User: A histidine on one strand of this bacterial CENP-V/GFA domain-containing protein hydrogen-bonds to the backbone of an 81-residue minibinder. What surrounds it?

Target: MRSRTATCSCGQLRIEVQGEPLGIGVCHCLACQRRTGSVFAALAGFAAPYKVYGTAIEYVRVGDQGAKFRFRFCPVCGTNLFHTEEGGDESSVGVAVGGFADPTFPPPQDSVYDCRRHSWVQLPPGTTIYEKNPL

Starting binder: GPLTAAEVLDRFVREGERELEEEGLAALAGSYERFAARFRKKMREENPEEVRARLETPEERARLERRILLAFFLFLIFGVD

The predicted pose of the binder on its target:
């Protein structure tokens, strides 16, 4: 079973995940752009168990259909490292791919909210593209 | 006779639950049930007759069956709905 650790810029906040991702993707929605300060968010999902080290501050956002997402940031360096569903059972976690600091991390399989993608951003061949969400 | 829209949706949700179990991901069942409840609510708020007519085609049914579990994983990954 493979273990990976994602870490914030200063090293204080870390998350250790197990196994292969449930999925890897990019989201172009404007909320993801604002949250990351980038032109999209690159994220990978992992099932429990996972372990968090350090201290995080939180931002809870309500999505378009009422789900609440609890995003975790390092209070020292500001890195948005991972998130869970607020009010959920913590059975999975979404992790910012950049937190692994590993350019060999597998490429995205899916791209959502393509209607908000910057025109100069190109996706890997074979990526499944959704205008918004898949449903 | 033909299934109602509610019966079709219930079948799709149960299919997703079986797939989670088969993949060794039964721990995600609670999260999936919450996701599925929001999905059912969305489908009821759309025009039920148009939704039902679309789901009577075998091609669209098969497409939706394949997409519900994928949509759930993307929901977990992105923190968007």

Reply: Around that histidine, target His83, binder helix 4 lies against the strands and its tail meets a loop. Structures and outcomes here are computed, so experiments might disagree.

User: The template is the best design so far. Binder loop residue Glu21 has no steady contact, while Ala27 and Ser31 in helix 2 graze target Ser91. Do Glu21 to Ser, Ala27 to Leu and Ser31 to Ala strengthen predicted binding?

Reply: Yes, and this becomes the template. Leu27 rests against Ser91, while Ser21 and Ala31 only brush the target. Added packing may help, but no change is isolated.

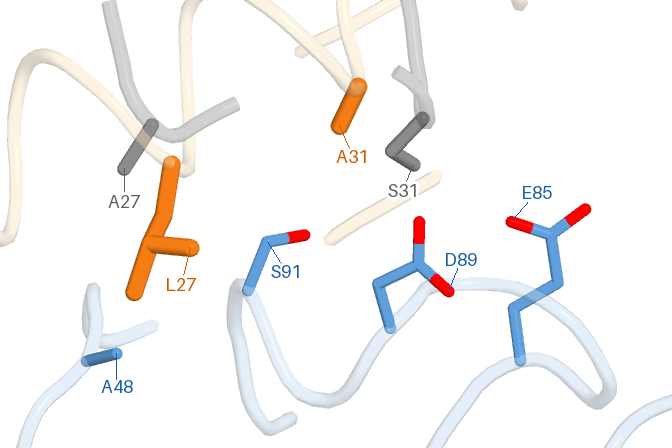
Ala27 to Leu and Ser31 to Ala, old side chains gray and new orange, with target Asp89 and Ser91 in blue. Only one of the repeated predictions is pictured each time, with dashes for its possible hydrogen bonds; only those that persist from model to model count as bonds in the text.

User: In helix 4, Leu70 grazes target Tyr130, and Phe75 meets target Ala67, Phe69 and Glu85. Would Leu70 to Pro with Phe75 to Tyr help or hurt?

Reply: Hurt greatly, with no reliable placement predicted. Proline may break the helix, though the tyrosine could also contribute.

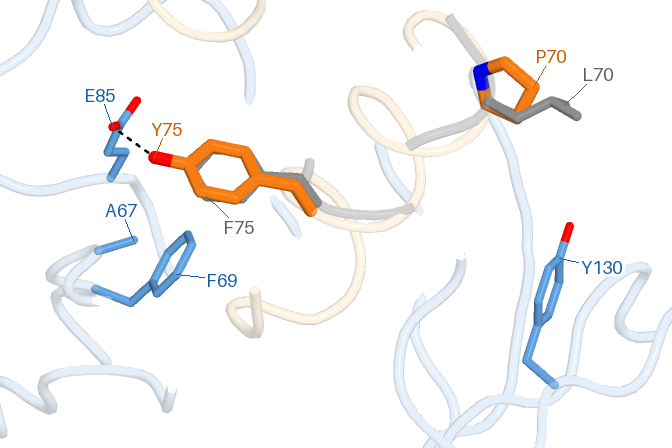
Leu70 to Pro and Phe75 to Tyr, with target Phe69 and Tyr130.

User: The tail's Asp81 hydrogen-bonds to the target backbone from Asp64 to Ala67. Is Asp81 to Leu predicted to bind better?

Reply: No, worse. Leucine touches target Asn133 and Leu135 but cannot make those side-chain bonds, the likely cost. Binder Gly79 also loses its bond to His83.

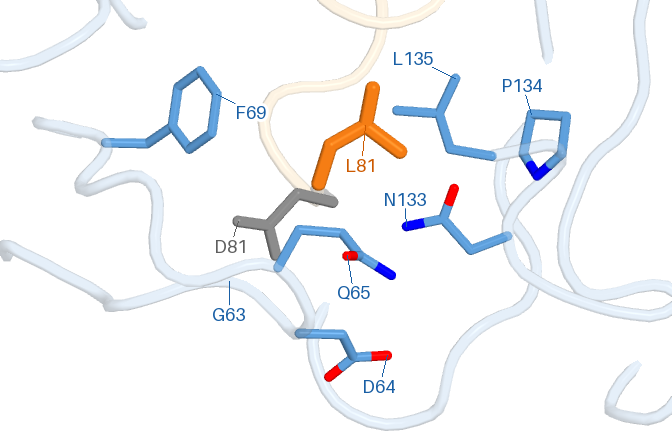
Asp81 to Leu, with target Asp64, Gln65 and Leu135.

User: Ser21 brushes target Ala48, Leu27 meets Ser91, and Asp81 holds that loop. Are Ser21 to Glu, Leu27 to Arg and Asp81 to Tyr together beneficial, detrimental or neutral?

Reply: Detrimental, as modelled. Arg27 bonds to Ala48's backbone, but Tyr81 bonds to the loop only through its own backbone. The missing carboxylate is again a suspect.

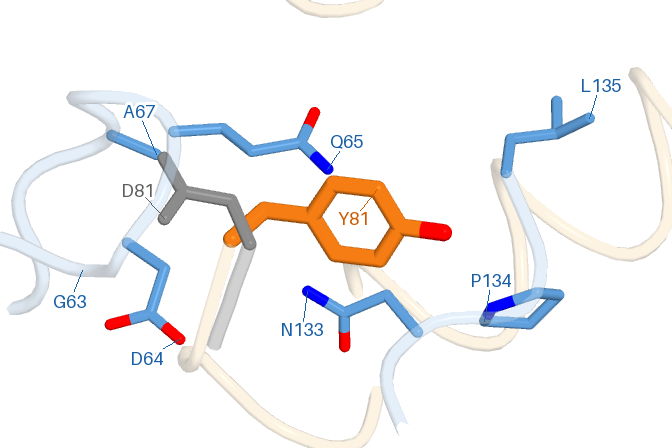
Asp81 to Tyr, with target Gln65 and Asn133.

User: Leu28 in helix 2 leans on target Leu22. Does Leu28 to Tyr bring stronger predicted binding?

Reply: No, far weaker, and the binder's position becomes uncertain. This spot probably lacks room for a large ring.

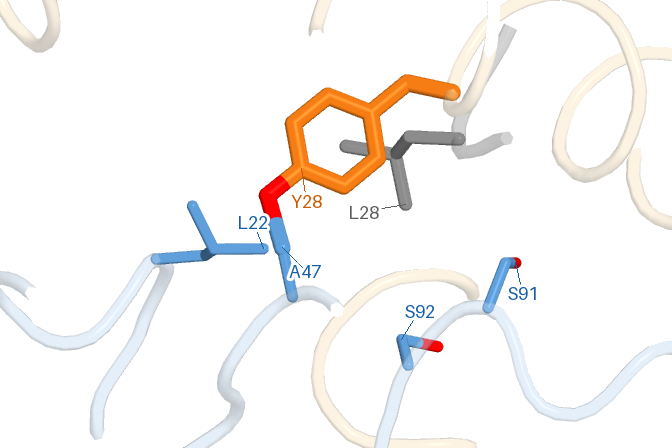
Leu28 to Tyr, with target Leu22 and Ala47.

User: Phe35 in helix 2 has no lasting target contact; Arg67 in helix 4 bonds to target Leu135's backbone. Would Phe35 to Val with Arg67 to Ile help or hurt?

Reply: Hurt badly, leaving no trustworthy predicted complex. Isoleucine cannot make that bond, and valine might loosen the binder's core.

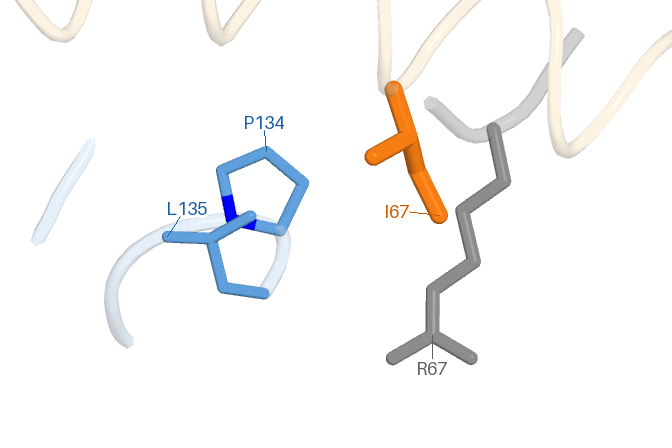
Arg67 to Ile, laid onto the template's pose, with target Pro134 and Leu135.

User: Phe39 in helix 2 touches target Leu135; Leu74 in helix 4 touches target Asp110, Tyr130 and Pro134. Is Phe39 to Val with Leu74 to Ala predicted better?

Reply: Yes, and both join the template. Val39 keeps Leu135, Ala74 keeps Pro134, and binder Leu70, Leu76 and Ile77 gain contacts. Together, the smaller side chains may let helix 4 settle closer.

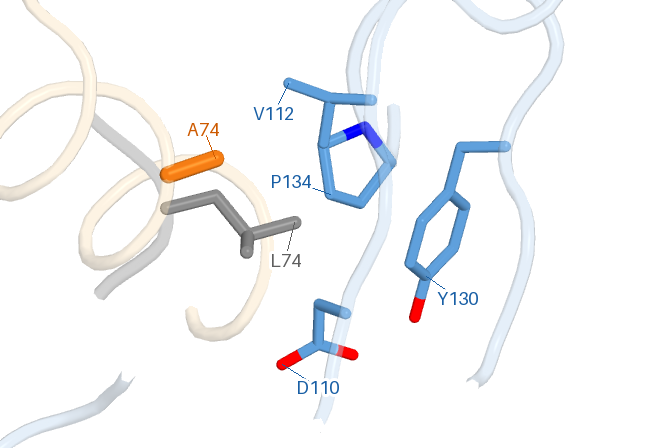
Leu74 to Ala, with target Asp110, Tyr130 and Pro134.

User: Loop residue Leu20 and helix 4's Phe73 contact target Leu22; helix 2's Arg38 grazes target Glu85. Label Leu20 to Tyr, Arg38 to Met and Phe73 to Met together: beneficial, detrimental or neutral?

Reply: Strongly detrimental, with no dependable arrangement computed. Crowding by tyrosine or the lost charge could be responsible.

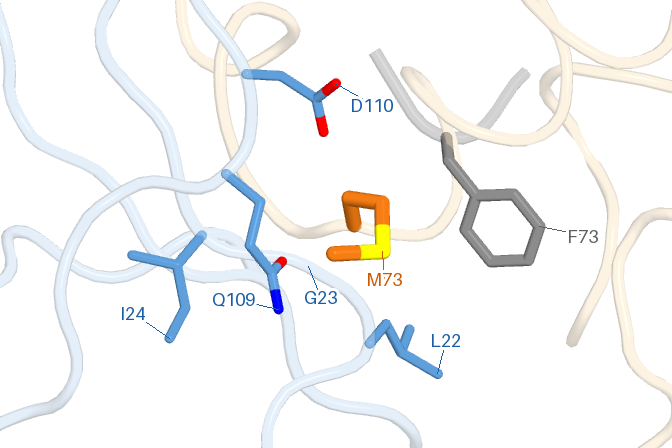
Phe73 to Met, laid onto the template's pose, with target Leu22 and Ile24.

User: Does Phe73 to Met alone, at that Leu22 contact, strengthen predicted binding?

Reply: No, it roughly matches the template, which stays. Methionine only skims Leu22, so the ring seems dispensable, and the previous step's loss probably involves the other changes.

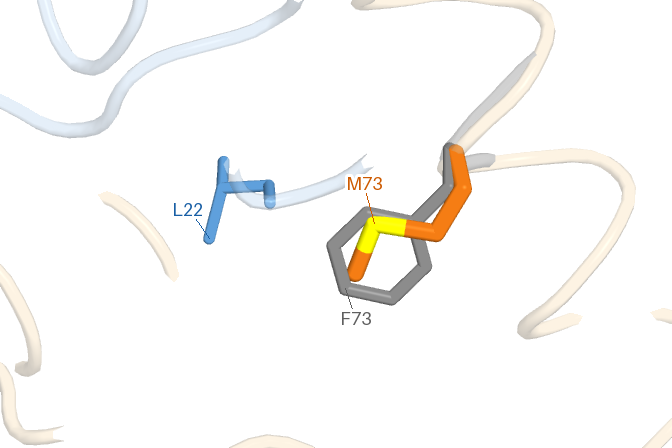
Phe73 to Met, with target Leu22.

User: Leu28 meets Leu22, and the tail's Gly79 backbone bonds to target Arg61 and His83. Would Leu28 to Trp with Gly79 to Ile help or hurt?

Reply: Hurt severely; the prediction finds no convincing fit. Added bulk could obstruct either position.

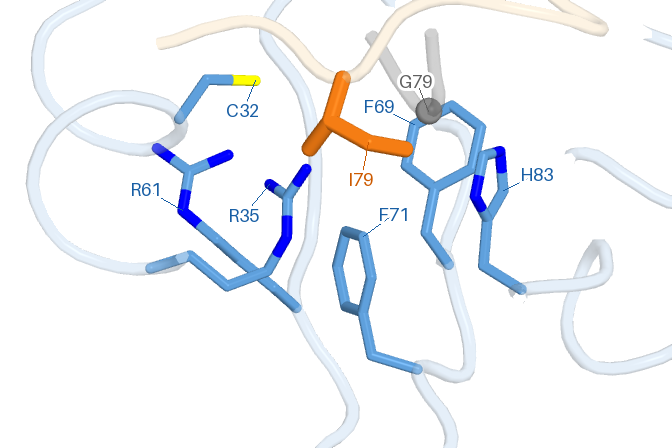
Gly79 to Ile, with target Arg61 and His83.

User: Leu70 touches target Pro134. Ile77 contacts target Gly23, Leu43 and Ala44, its backbone bonding to His83. Is Leu70 to Pro with Ile77 to Met predicted better?

Reply: No, far worse, without a credible docking. Proline may again disrupt helix 4, leaving methionine's own effect unknown.

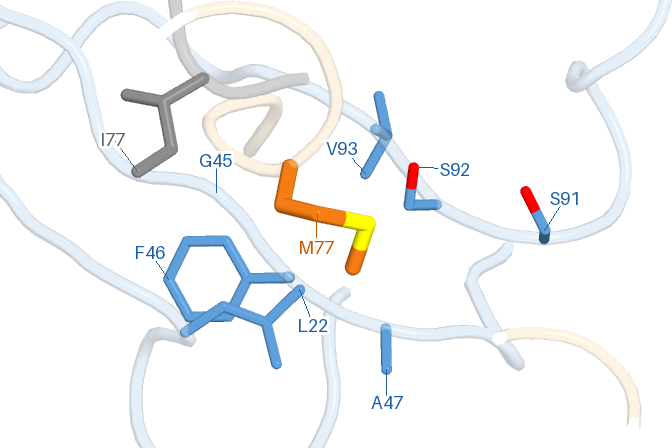
Ile77 to Met, laid onto the template's pose, with target Leu22 and Gly45.

User: Given Gly79's bonds to Arg61 and His83, is Gly79 to Gln beneficial, detrimental or neutral?

Reply: Predicted to be very detrimental. Glutamine adds contacts with target Phe69 and Phe71, but a side-chain bond to His83 replaces the backbone one, and binder Asp81 loses contacts. The extra bulk probably displaces the tail.

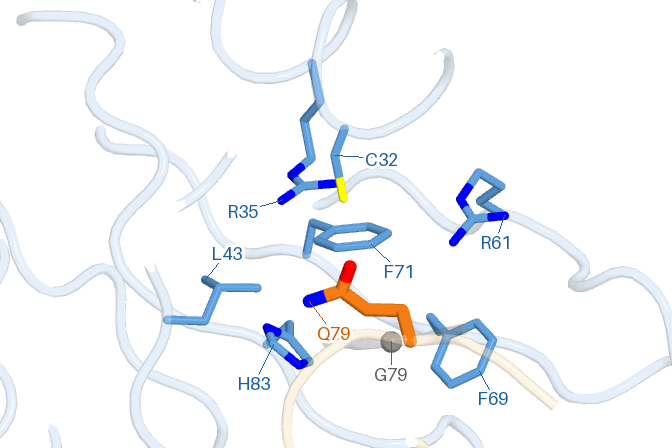
Gly79 to Gln, with target Phe69, Phe71 and His83.

User: Binder loop residue Arg18 touches target Glu20 and bonds to the backbone of target Pro21 and Leu22. Does Arg18 to Glu strengthen predicted binding?

Reply: No, it is comparable, and the template stays. Glu18 bonds to Glu20's backbone instead, suggesting that charge matters little here.

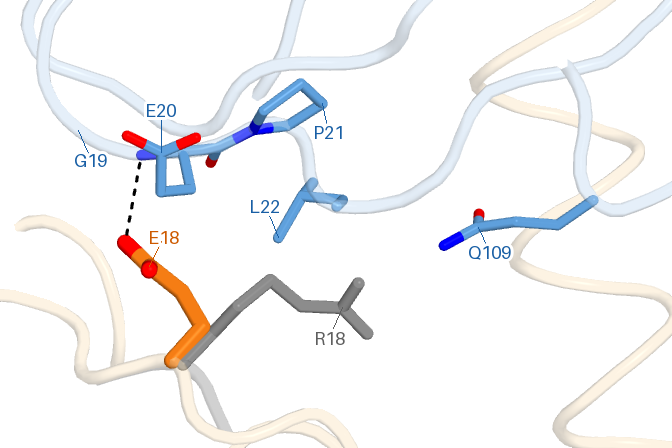
Arg18 to Glu, with target Glu20, Pro21 and Leu22.

User: Leu70 meets Pro134, Asp81 holds the loop, and Phe78, ending helix 4, covers target Gly25, Val26, Cys27, Leu43 and Val112. Would Leu70 to Phe, Phe78 to Tyr and Asp81 to Ala help or hurt?

Reply: Hurt greatly, by prediction. Tyr78 keeps those partners, Phe70 hardly reaches Pro134, and Ala81 makes only backbone bonds. Losing the carboxylate or burying a hydroxyl could contribute.

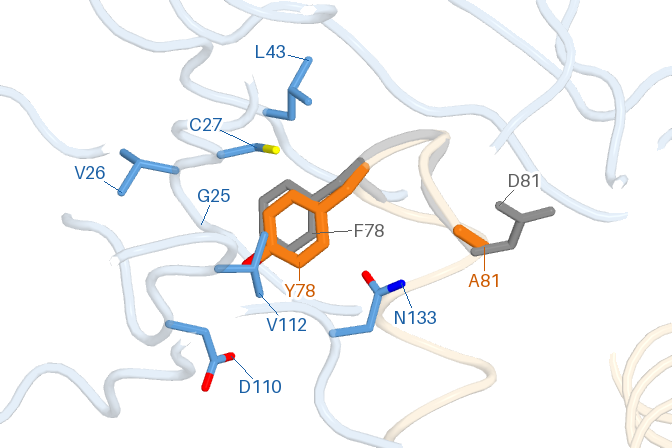
Phe78 to Tyr and Asp81 to Ala, with target Cys27, Val112 and Asn133.

User: Leu76 in helix 4 lies against target Ser92, its backbone bonding to His83. Is Leu76 to Thr predicted better?

Reply: No, far worse. Threonine only brushes both, and the bond disappears. Shorter, more polar and less suited to helices, it probably seats this turn poorly.

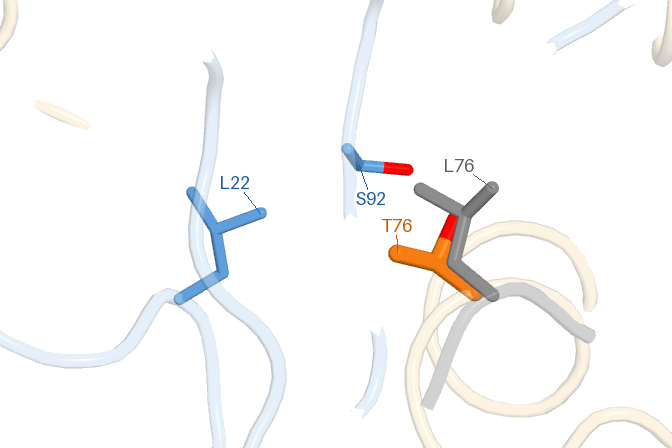
Leu76 to Thr, with target Leu22 and Ser92.

User: Phe73 rests on target Leu22. Choose a label for Phe73 to Ile: beneficial, detrimental or neutral.

Reply: Beneficial in the prediction, so it is kept. Ile73 scarcely touches Leu22, which does not explain the gain. However, binder Leu76 now reaches Leu22 and binder Arg34 forms a salt bridge with target Asp89, suggesting a favorable shift.

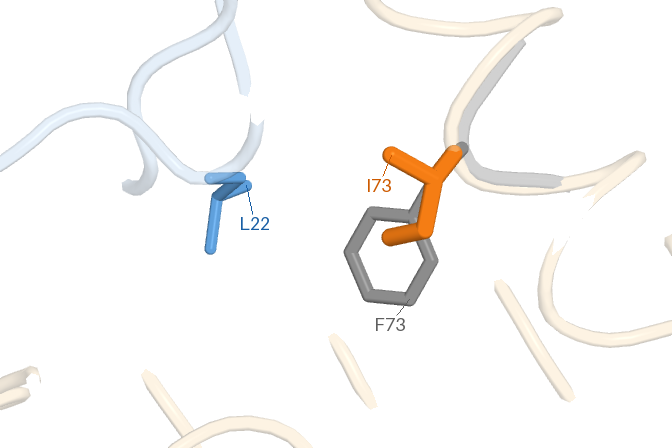
Phe73 to Ile, with target Leu22.

User: Which design ranks best overall?

Reply: The one carrying Ser21, Leu27, Ala31, Val39, Ile73 and Ala74. It ranks far above the start, with a confidently predicted interface.

Its sequence: GPLTAAEVLDRFVREGERELSEEGLALLAGAYERFAARVRKKMREENPEEVRARLETPEERARLERRILLAFIAFLIFGVD

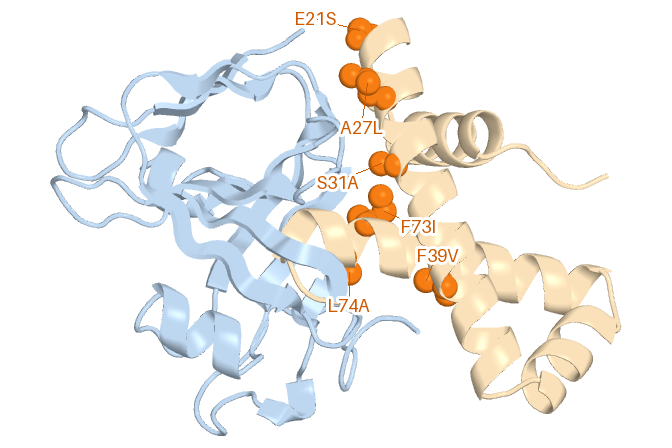
The final complex, target pale blue and binder pale orange, with side chains that differ from the start as orange spheres.

User: What does this target want from a binder?

Reply: The predictions favor a hydrophobic end to helix 4, with Phe75, Leu76, Ile77 and Phe78 against the strands, though only Leu76 is changed alone. In the tail, they favor tiny Gly79 bonding through its backbone to target His83, and Asp81's carboxylate holding the target loop. Leucine suits binder position 28, isoleucine suits 73, and smaller side chains at 39 and 74 do well together. They disfavor bulk at 79, large rings at 28, threonine at 76, uncharged replacements for Asp81 and, probably, proline within helix 4.